# Reading a minibinder's interface with NLP/P60

The binder covers a patch of NLP/P60, a protein from Rhodobacterales, where beta strands display aromatic and aliphatic side chains. Loops, helical segments and charged residues border this surface.

The target sequence is: MAHVSLKGLVEATAFTEGELHAVNRPGPADLLNAPGGKRERQLLTGESFRVLDVERKSHGETYSEYAFGFAEADGYVGYISRSYLRPAQFPVTHRVSAARAIGIESRDVKQPGTPIMLSMGSLVRASGHEDNWFNTQVYAPHVGVNRWVRGTQLALVDQYETDPVAVSDRLIGTPYLWGGNSAFGIDCSGLVQIGCRMCNIPCPGDSDMQARDLGETLPPGTPPQRGDLMFWKGHVAWVADPETLLHANAHHMATAYEPIAVAIARIEAAGDGPVTRHARLT

The starting binder, a helical miniprotein of 91 residues, is: MASSSSLSFRSLYRRLRESDPELERILEELLDERDPDRMREILERAAESEDLTPEAQEFFKGLLGFFEFFEGRGGGISTFNMFFRRFFFEE

Predicted complex (target, then binder):
């Protein structure tokens, strides 16, 4: 009868809505498929993660703790090191709108101290501003350690852009990173997602999910236009103009422009098949 | 901290599956389903099934509650499916 006492425990511990946390570190936090496993996505500074459970992974006589849960923004499920999270206590006020923002210890650019680099899409709480410098709380919420960020690199969290391709264009040259979501390394679906998010367009994390849910499918042969999406098996790209893609890909190992006809021929020659879907956002 | 626990959800599941082999069959049936109304029916049936131990019935009552939590959120059935697949079928 070893199992007869589980009823109360199951009701008390399993299947709650979880506890809201936020990423509390300057760089992106990996979202893994298992404790200590493979990176599938990343969350950026200030992004919300709802913790459903905590799991330990043994390393001999020590443990690493992983939070299991999902990202609030897109529902992406996985494991993230508990050390990267803090309970969400204060609302964010701004997001990084530039490709990258730098947080420095004073408003004197010649006295930067130890800088913190923030990716496009990072969320911060600004406690005040002076001369278009924002005093932000990014890391170390328990002490008066703040970083000044220039206002030209920030937007209010409720101010959205209208051209997702222009957003993604700011990330030209960003290295390709499988599972990456940041201006420090990004993959094909991550590039599309940040473009959508900055424009208040809901967008799932993976390319297969985007191929299923994002936009309206267009008939074959429809002329491409800026803002369209083209999908292949395991890949997605923005249409930047009727003849050009903007995408993060392993061929260029970066976010780059590529002629549509060249990309189609190259991907087909690599054995990855034809364009499987051409979609348009509404 | 209402969700704090000394046991992980995965540890709880592993202990339950050892006591009730029918539990895993039902989870596999649910994995193959895509219609939310059909998923709800599977969970409701499992929660009342006399083919399961009382502990497994309570497990499915809890899982039904979690399904309903996601059902009330936009796009939430996709999140439930990802949670479900990752939590129960991926090691």
């Amino acid at each position: 009868m070893a199992h007869v006492s589980l009823k109360g425990l199951v009701e008390a511990t399993a299947f709650t809505e979880g506890e809201l946390h936020a990423v509390n570190r300057p760089g992106p936090a990996d979202l893994l498929n298992a404790p200590g496993g493979k990176r599938e996505r990343q969350l950026l500074t200030g992004e919300s993660f709802r913790v459903l459970d905590v799991e330990r992974k043994s390393h001999g006589e020590t443990y690493s703790e992983y939070a299991f849960g999902f990202a609030e923004a897109d529902g992406y499920v996985g494991y993230i090191s508990r050390s990267y999270l803090r309970p969400a206590q204060f609302p964010v006020t701004h997001r990084v709108s530039a490709a990258r923002a730098i947080g420095i210890e004073s408003r004197d650019v010649k006295q930067p101290g130890t800088p913190i680099m923030l990716s496009m899409g990072s969320l911060v709480r600004a406690s005040g501003h002076e001369d278009n410098w924002f005093n932000t709380q990014v890391y170390a919420p328990h002490v008066g350690v703040n970083r000044w960020v220039r206002g030209t690199q920030l937007a209010l969290v409720d101010q959205y852009e209208t051209d997702p391709v222009a957003v993604s264009d700011r990330l030209i040259g960003t290295p390709y990173l499988w599972g990456g979501n940041s201006a420090f390394g990004i993959d094909c679906s991550g590039l599309v997602q940040i473009g959508c998010r900055m424009c208040n367009i809901p967008c799932p994390g993976d390319s297969d999910m985007q191929a299923r849910d994002l936009g309206e499918t267009l008939p074959p042969g429809t002329p491409p236009q800026r803002g369209d999406l083209m999908f292949w098996k395991g890949h997605v790209a923005w249409v930047a103009d009727p003849e050009t893609l903007l995408h993060a890909n392993a061929h260029h190992m970066a976010t780059a422009y590529e002629p549509i006809a060249v990309a189609i021929a190259r991907i087909e020659a690599a054995g990855d098949g034809p364009v499987t879907r051409h979609a348009r956002l509404t | 901290m209402a969700s704090s626990s000394s046991l992980s959800f995965r540890s709880l599941y592993r202990r339950l599956r050892e006591s009730d082999p029918e539990l895993e069959r039902i989870l596999e049936e649910l994995l193959d389903e895509r219609d939310p109304d059909r998923m709800r029916e599977i969970l409701e049936r499992a929660a009342e099934s006399e083919d399961l131990t009382p502990e497994a019935q309570e497990f499915f009552k809890g899982l039904l509650g979690f399904f309903e939590f996601f059902e009330g959120r936009g796009g939430g059935i996709s999140t439930f499916n990802m949670f479900f697949r990752r939590f129960f079928f991926e090691e």

Every structure and binding outcome here comes from computational prediction, with no assay behind it. Each design makes replacements in the binder and is compared with the working design, meaning the best so far, which is initially the starting sequence.

## 1. S3->P and G75->F

Binder S3 and G75 lie in loops, neither in steady contact with the target. Can S3->P with G75->F be regarded as beneficial for binding?

Result: Yes, the predicted benefit is large, and this becomes the working design.

P3 still makes no steady contact, while F75 rests against target F70, D74 and G75. The binder shifts, bringing its S78 onto target M209 and its L7 off target L9. A ring covering surface that glycine leaves bare is the likely explanation, although the replacements are not tested separately.

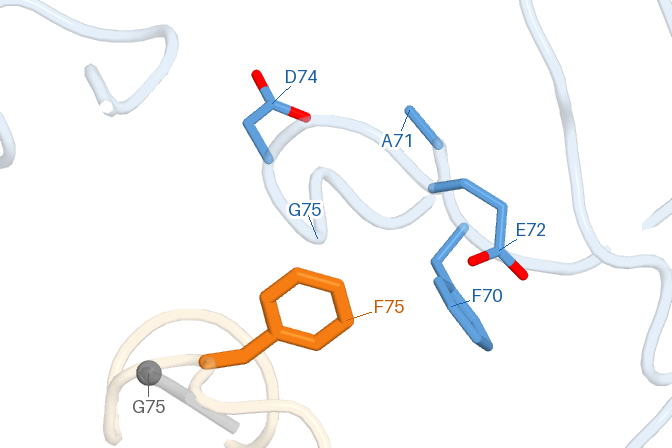
G75->F near target F70, D74 and G75, with the old residue gray, the new one orange and the target's residues blue. These views use one predicted model apiece and draw its polar contacts as dashes; the text goes by what most predictions agree on, which may be fewer bonds.

## 2. R86->N and F87->Y

In the binder's fifth helix, R86 touches target N33 and makes hydrogen bonds involving the backbone at target V77 and Y79. F87 lies against target D53 and F68. Do R86->N and F87->Y give better affinity?

Result: No, predicted affinity is about equal, and the working design stays.

The shorter N86 keeps only the backbone bond to target Y79. Y87 preserves the ring's packing and adds a hydrogen bond to target D53, so a loss and a gain may be cancelling.

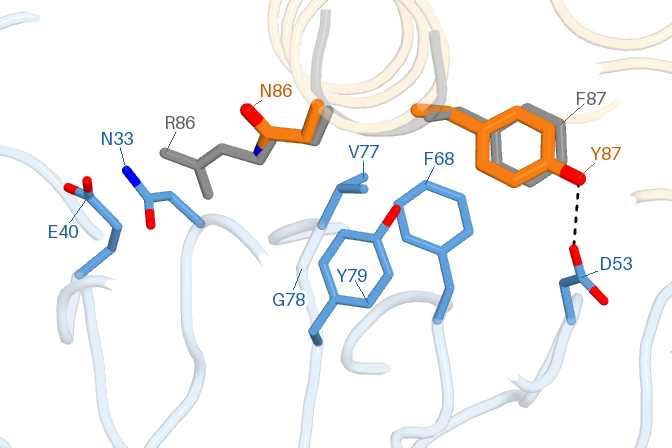
R86->N and F87->Y among target N33, D53, F68, V77 and Y79.

## 3. R10->V and R86->N

Binder R10, in the first helix, forms a salt bridge with target E55 and a hydrogen bond to target Y79. R86 meets target N33, V77 and Y79. Are R10->V and R86->N likely to make the binder stickier?

Result: No, it is predicted to be far less sticky.

V10 has no steady contact, and N86 merely packs against target F68. Since R86->N is tolerated in design 2, the missing charge at position 10 is a suspect, though this design also lacks any compensation from Y87.

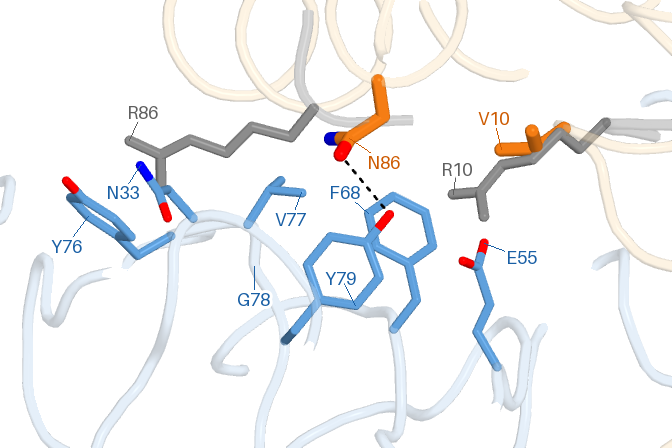
R10->V and R86->N near target E55, F68, V77 and Y79.

## 4. M82->Q and F87->Y

Binder M82, in the fifth helix, sits against target Y76, V77 and M209, while F87 touches target D53 and F68. What is the expected effect of M82->Q with F87->Y?

Result: They are expected to enhance binding, and both enter the working design.

Q82 retains methionine's neighbors and hydrogen-bonds to the backbone of target V77. Y87 again bonds to target D53. Each adds a polar group that finds a partner without sacrificing packing, which plausibly explains their joint gain.

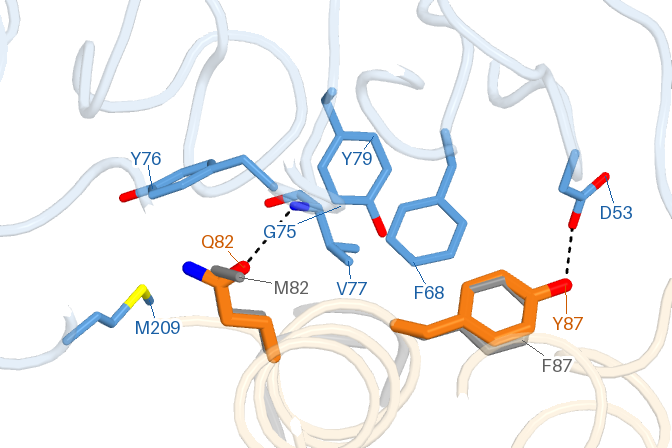
M82->Q and F87->Y beside target D53, F68, Y76, V77 and M209.

## 5. R86->Q and E90->D

Binder R86 now packs against target N33 and E40, with its bonds to target V77 and Y79 intact. E90, in the terminal loop, sits near the like-charged target E55. How do R86->Q and E90->D compare with the working design?

Result: They are predicted to underperform it by a wide margin.

D90 has no steady contact, so the possible repulsion is gone. Q86 keeps target N33 and Y79 but loses E40 and the V77 bond. Arginine's reach and charge probably matter more than that relief.

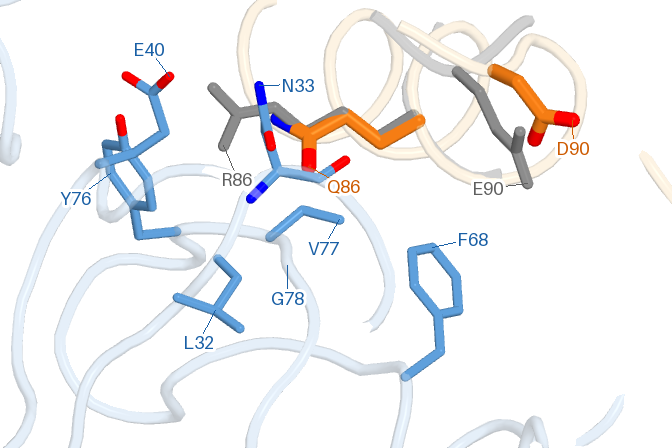
R86->Q and E90->D, with target N33, E40 and V77.

## 6. R14->D and R73->E

Binder R14, in the first helix, has no steady target contact. R73, in the fourth, forms a salt bridge with target E72 while lying near the positive target R50. Can R14->D with R73->E be considered beneficial?

Result: No, the pair is predicted to be detrimental.

D14 makes no steady contact either, but E73 places negative charge beside target E72. That repulsion is a reasonable explanation, although the binder also shifts and its F66 leaves target L52.

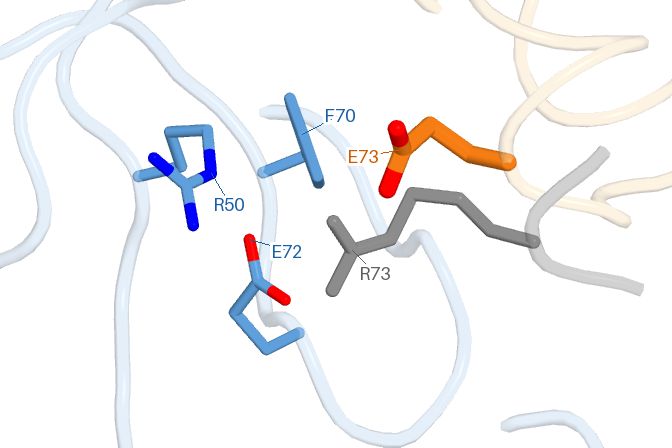
R73->E among target R50, F70 and E72.

## 7. R15->E and F66->I

Binder R15, in the first helix, only grazes target L9. F66, in the fourth, lies against target F15 and L52. Do R15->E and F66->I improve affinity?

Result: No, modelled affinity is about equal, so neither is kept.

E15 has no steady contact, and I66 holds target F15 but not L52. As the binder shifts, its Y87 also reaches target F15. A smaller hydrophobic residue seems tolerable at position 66, perhaps because packing redistributes.

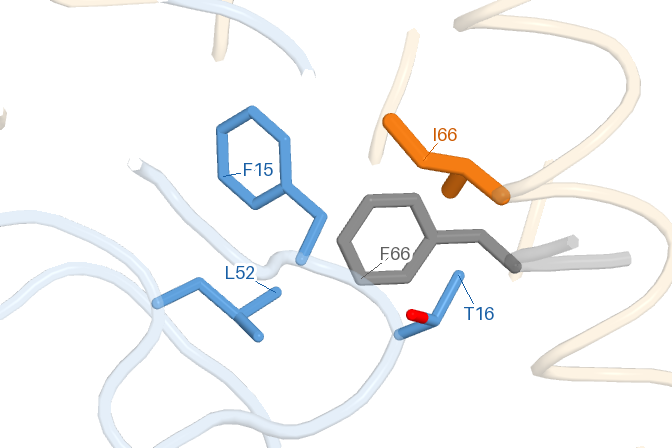
F66->I beside target F15, T16 and L52.

## 8. I77->D and R86->M

Binder I77, in the fifth helix, makes no steady target contact. R86 engages target N33, E40, V77 and Y79. Are I77->D and R86->M likely to make the binder stickier?

Result: No, it is predicted to be less sticky.

D77 gains no partner. M86 spreads across target N33, F68, V77, G78 and Y79, but the hydrogen bonds disappear. Nonpolar packing apparently cannot replace them, though D77 may share the blame.

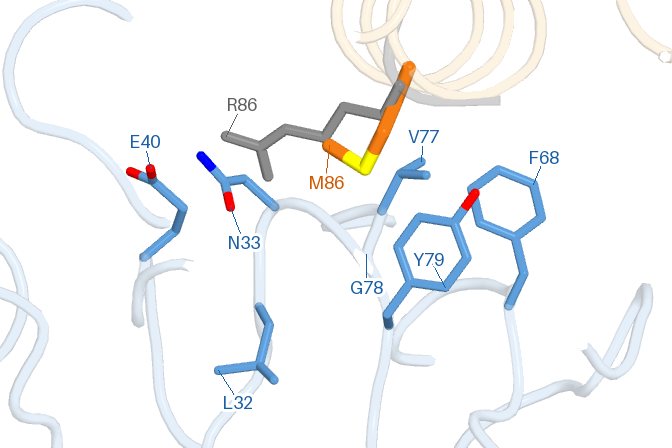
R86->M near target N33, F68, V77, G78 and Y79.

## 9. R10->K and R73->N

Binder R10 pairs with target E55 and bonds to target Y79. R73 pairs with target E72, close to target R50. What effect should we expect from R10->K with R73->N?

Result: Essentially no effect on binding is expected, and the working design stays.

K10 preserves the salt bridge and hydrogen bond, suggesting that lysine can do arginine's job here. N73 has no steady contact, shedding attraction and repulsion together. This hints that the penalty in design 6 owes more to added negative charge than to the lost bridge.

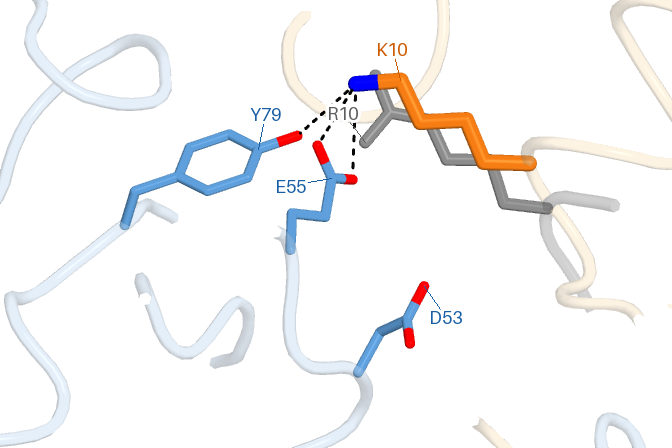
R10->K beside target D53, E55 and Y79.

## 10. F83->I and R86->M

Binder F83, in the fifth helix, rests on a hydrophobic patch formed by target L52, F68 and V77. R86 lies nearby, meeting target N33, E40, V77 and Y79. How do F83->I and R86->M compare with the working design?

Result: They are predicted to underperform it greatly.

M86 again trades hydrogen bonds for packing. I83 keeps the same neighbors, but the binder shifts, and its F69 leaves target F70. The larger drop than in design 8 suggests that isoleucine fills the patch less well than a flat ring, although those designs also differ at position 77.

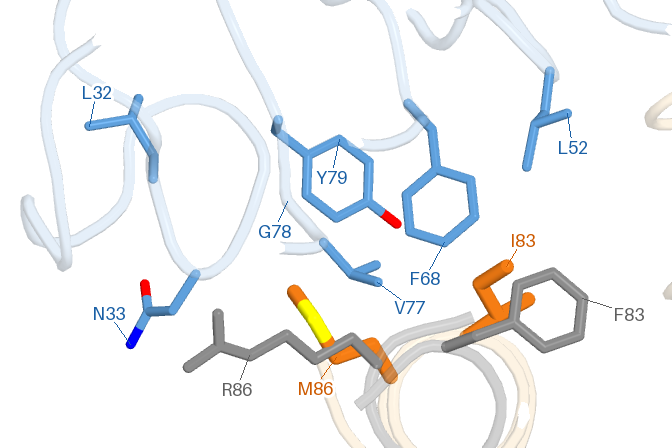
F83->I and R86->M against target L52, F68, V77 and Y79.

## 11. G62->Y and F69->Y

In the binder's fourth helix, G62 just brushes target T13, and F69 contacts target F15, E17 and F70. Can G62->Y with F69->Y be regarded as beneficial?

Result: No, the prediction is that they are detrimental.

Y62 meets target F15 and bonds to the backbone of target T16. Y69 keeps its packing and bonds to target E72. These additions do not explain the decline. The accompanying shift, which separates binder F75 from target F70, might.

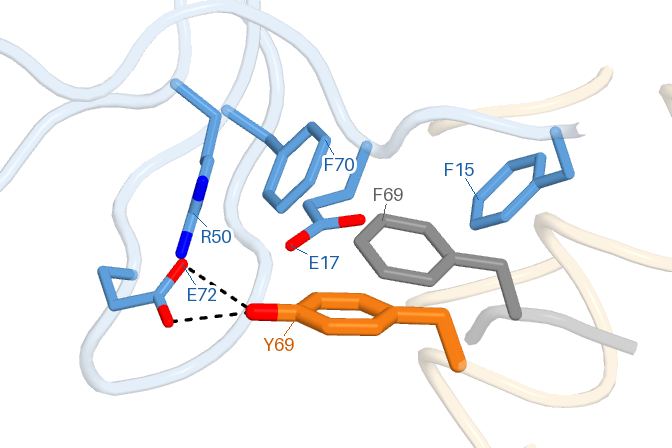
F69->Y among target F15, E17, F70 and E72.

## 12. L7->W and R15->I

Binder L7, in the opening loop, touches target L9 in the working design, and R15 skims the same residue. Do L7->W and R15->I give better affinity?

Result: No, computed affinity is about equal, and neither is carried forward.

W7 still lies against target L9, while I15 reaches target L6. Extra hydrophobic bulk seems to earn little here, perhaps because these contacts are peripheral.

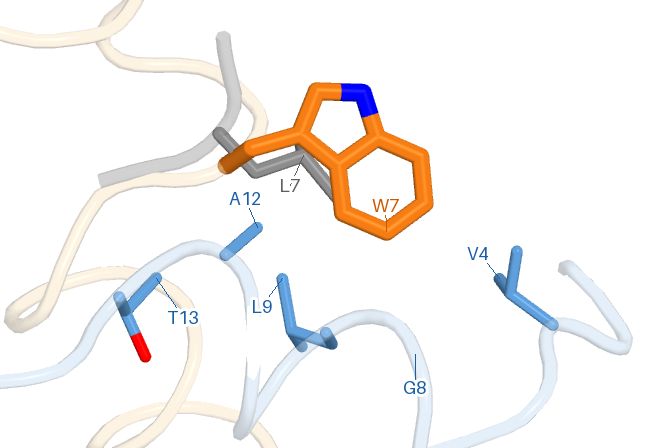
L7->W near target V4, L9 and T13.

## 13. R34->Q and F75->W

Binder R34, in a loop, has no steady target contact. F75 covers target F70, D74 and G75. Are R34->Q and F75->W likely to make the binder stickier?

Result: No, the model makes it less sticky.

Q34 hydrogen-bonds to target R212. W75 extends its packing to target E72 and A73, bonding to the latter's backbone. Meanwhile, binder T79 and R86 lose their bonds to target G75 and Y79 respectively, and binder F83 leaves target F68. The larger ring may gain locally while unseating the fifth helix.

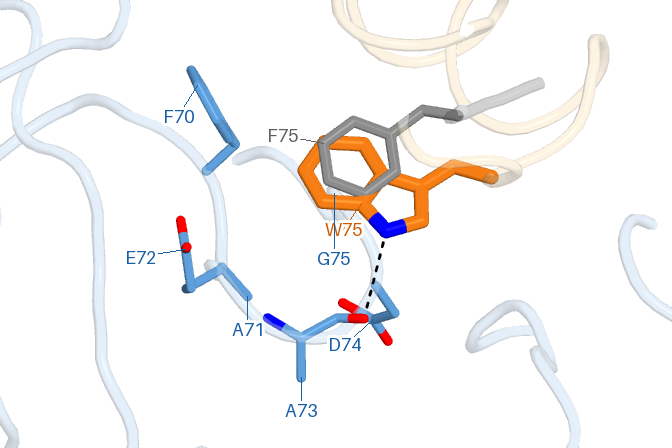
F75->W beside target F70, E72, A73, D74 and G75.

## 14. G62->A and R86->Q

Binder G62 lies at the edge of contact with target T13, while R86 engages target N33, E40, V77 and Y79. What is the expected effect of G62->A with R86->Q?

Result: They are expected to diminish binding greatly.

A62 packs against target T13, but Q86 only brushes its neighbors, and binder T79 loses its bond to target G75. Both designs containing Q86 fall sharply with different companion replacements, which points toward glutamine being a poor substitute here.

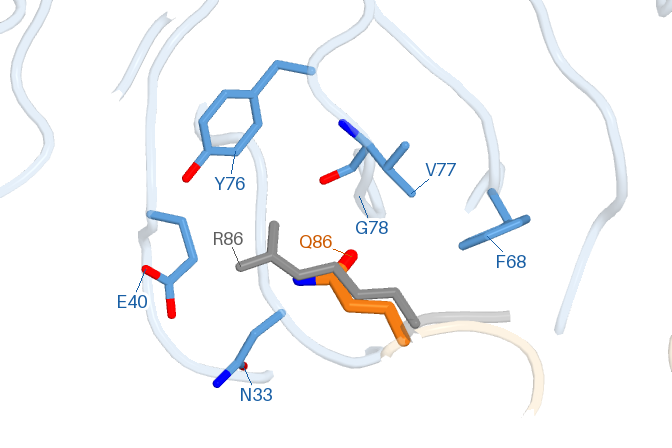
R86->Q near target N33, E40 and V77.

## 15. F75->Y and T79->P

Binder F75 sits against target F70, D74 and G75. T79, in the fifth helix, touches target G75 and hydrogen-bonds to its backbone. How do F75->Y and T79->P fare against the working design?

Result: They are predicted to underperform it.

Y75 adds packing and a hydrogen bond to the backbone of target E72. P79 still touches target G75 but cannot donate a hydrogen bond, and binder R86 loses its bond to target Y79. Proline may also disturb the helix, so tyrosine's own effect remains uncertain.

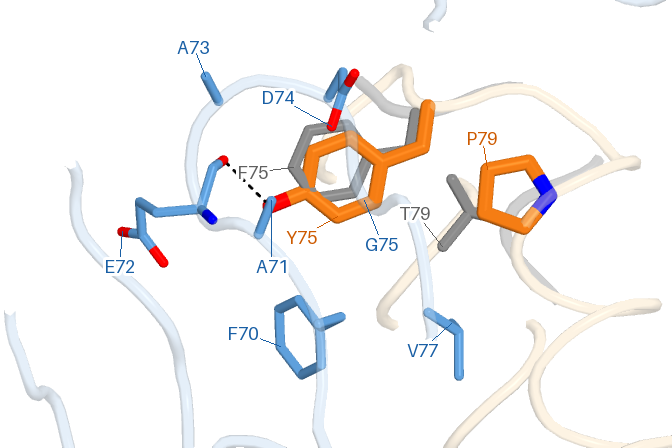
F75->Y and T79->P near target F70, E72, D74 and G75.

## 16. S6->Y and S78->G

Binder S6, in the opening loop, has no steady target contact. S78, in the fifth helix, touches target M209 and hydrogen-bonds to target R212. Can S6->Y with S78->G be considered beneficial?

Result: Yes, they are predicted to be beneficial, and this becomes the working design.

Y6 makes no steady contact, and G78 only grazes serine's former partners, so local contacts do not explain the gain. It may come from repositioning: binder F9 now meets target L6, binder E58 meets target L9, and binder G65 forms a backbone hydrogen bond with target S5.

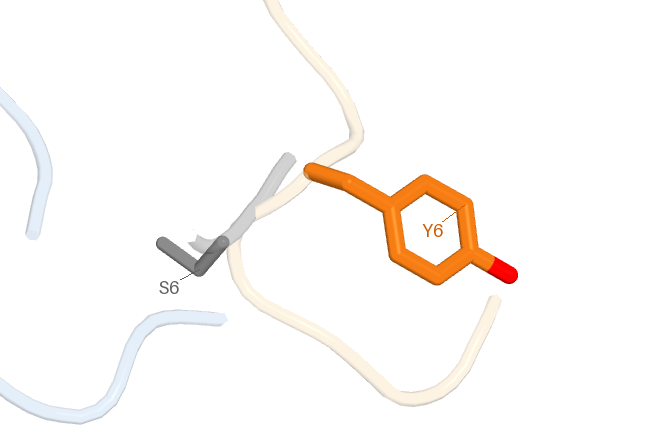
S6->Y, with no target residue close enough to be drawn.

## 17. F69->L and Y87->F

Binder F69 now contacts target H3, E17 and F70. Y87 packs against target D53 and F68 and hydrogen-bonds to D53. Do F69->L and Y87->F give better affinity?

Result: No, predicted affinity is far poorer, and the working design stays.

L69 loses target H3, and F87 retains only target F68. The binder shifts, and its R10 no longer bonds to target Y79. Both the ring at 69 and the hydroxyl at 87 plausibly help seat the binder, but their contributions cannot be separated.

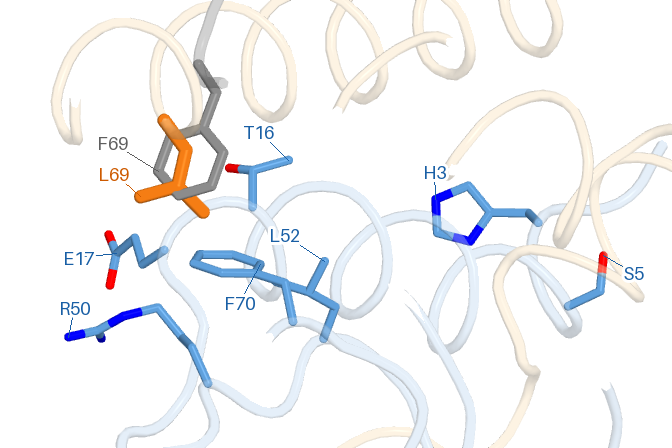
F69->L among target H3, E17 and F70.

## What this target wants

Design 16 is the best overall, carrying S3->P, S6->Y, G75->F, S78->G, M82->Q and F87->Y. Its interface is modelled with confidence, and it is predicted to bind far better than the starting binder.

Its sequence is: MAPSSYLSFRSLYRRLRESDPELERILEELLDERDPDRMREILERAAESEDLTPEAQEFFKGLLGFFEFFEGRGFGIGTFNQFFRRYFFEE

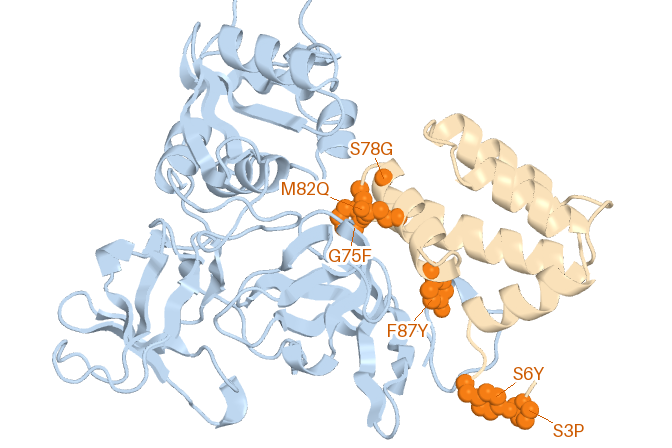
The whole final complex, with the target pale blue, the binder pale orange and side chains that differ from the start as orange spheres.

Because the replacements come in pairs, preferences at single positions are inferences. The predictions favor a binder whose fifth helix combines packing with hydrogen bonds along the target's strands. Binder F83 covers target L52, F68 and V77, while binder T79, Q82 and R86 bond to the target backbone at G75, V77 and Y79. Binder Y87 supplies a ring for target F68 and a hydroxyl for target D53.

Around that helix, the predictions favor phenylalanine at binder positions 69 and 75, beside target F70, and arginine or lysine at position 10, facing target E55. Binder positions 7, 15 and 66 appear more forgiving.

They disfavor designs that give up R86, with asparagine breaking even only alongside Y87, and designs with negative charge at binder position 73, proline at 79 or isoleucine at 83. Larger residues at binder positions 62 and 75 also accompany predicted losses despite adding contacts, so a new contact appears most useful when it leaves the existing interface in place.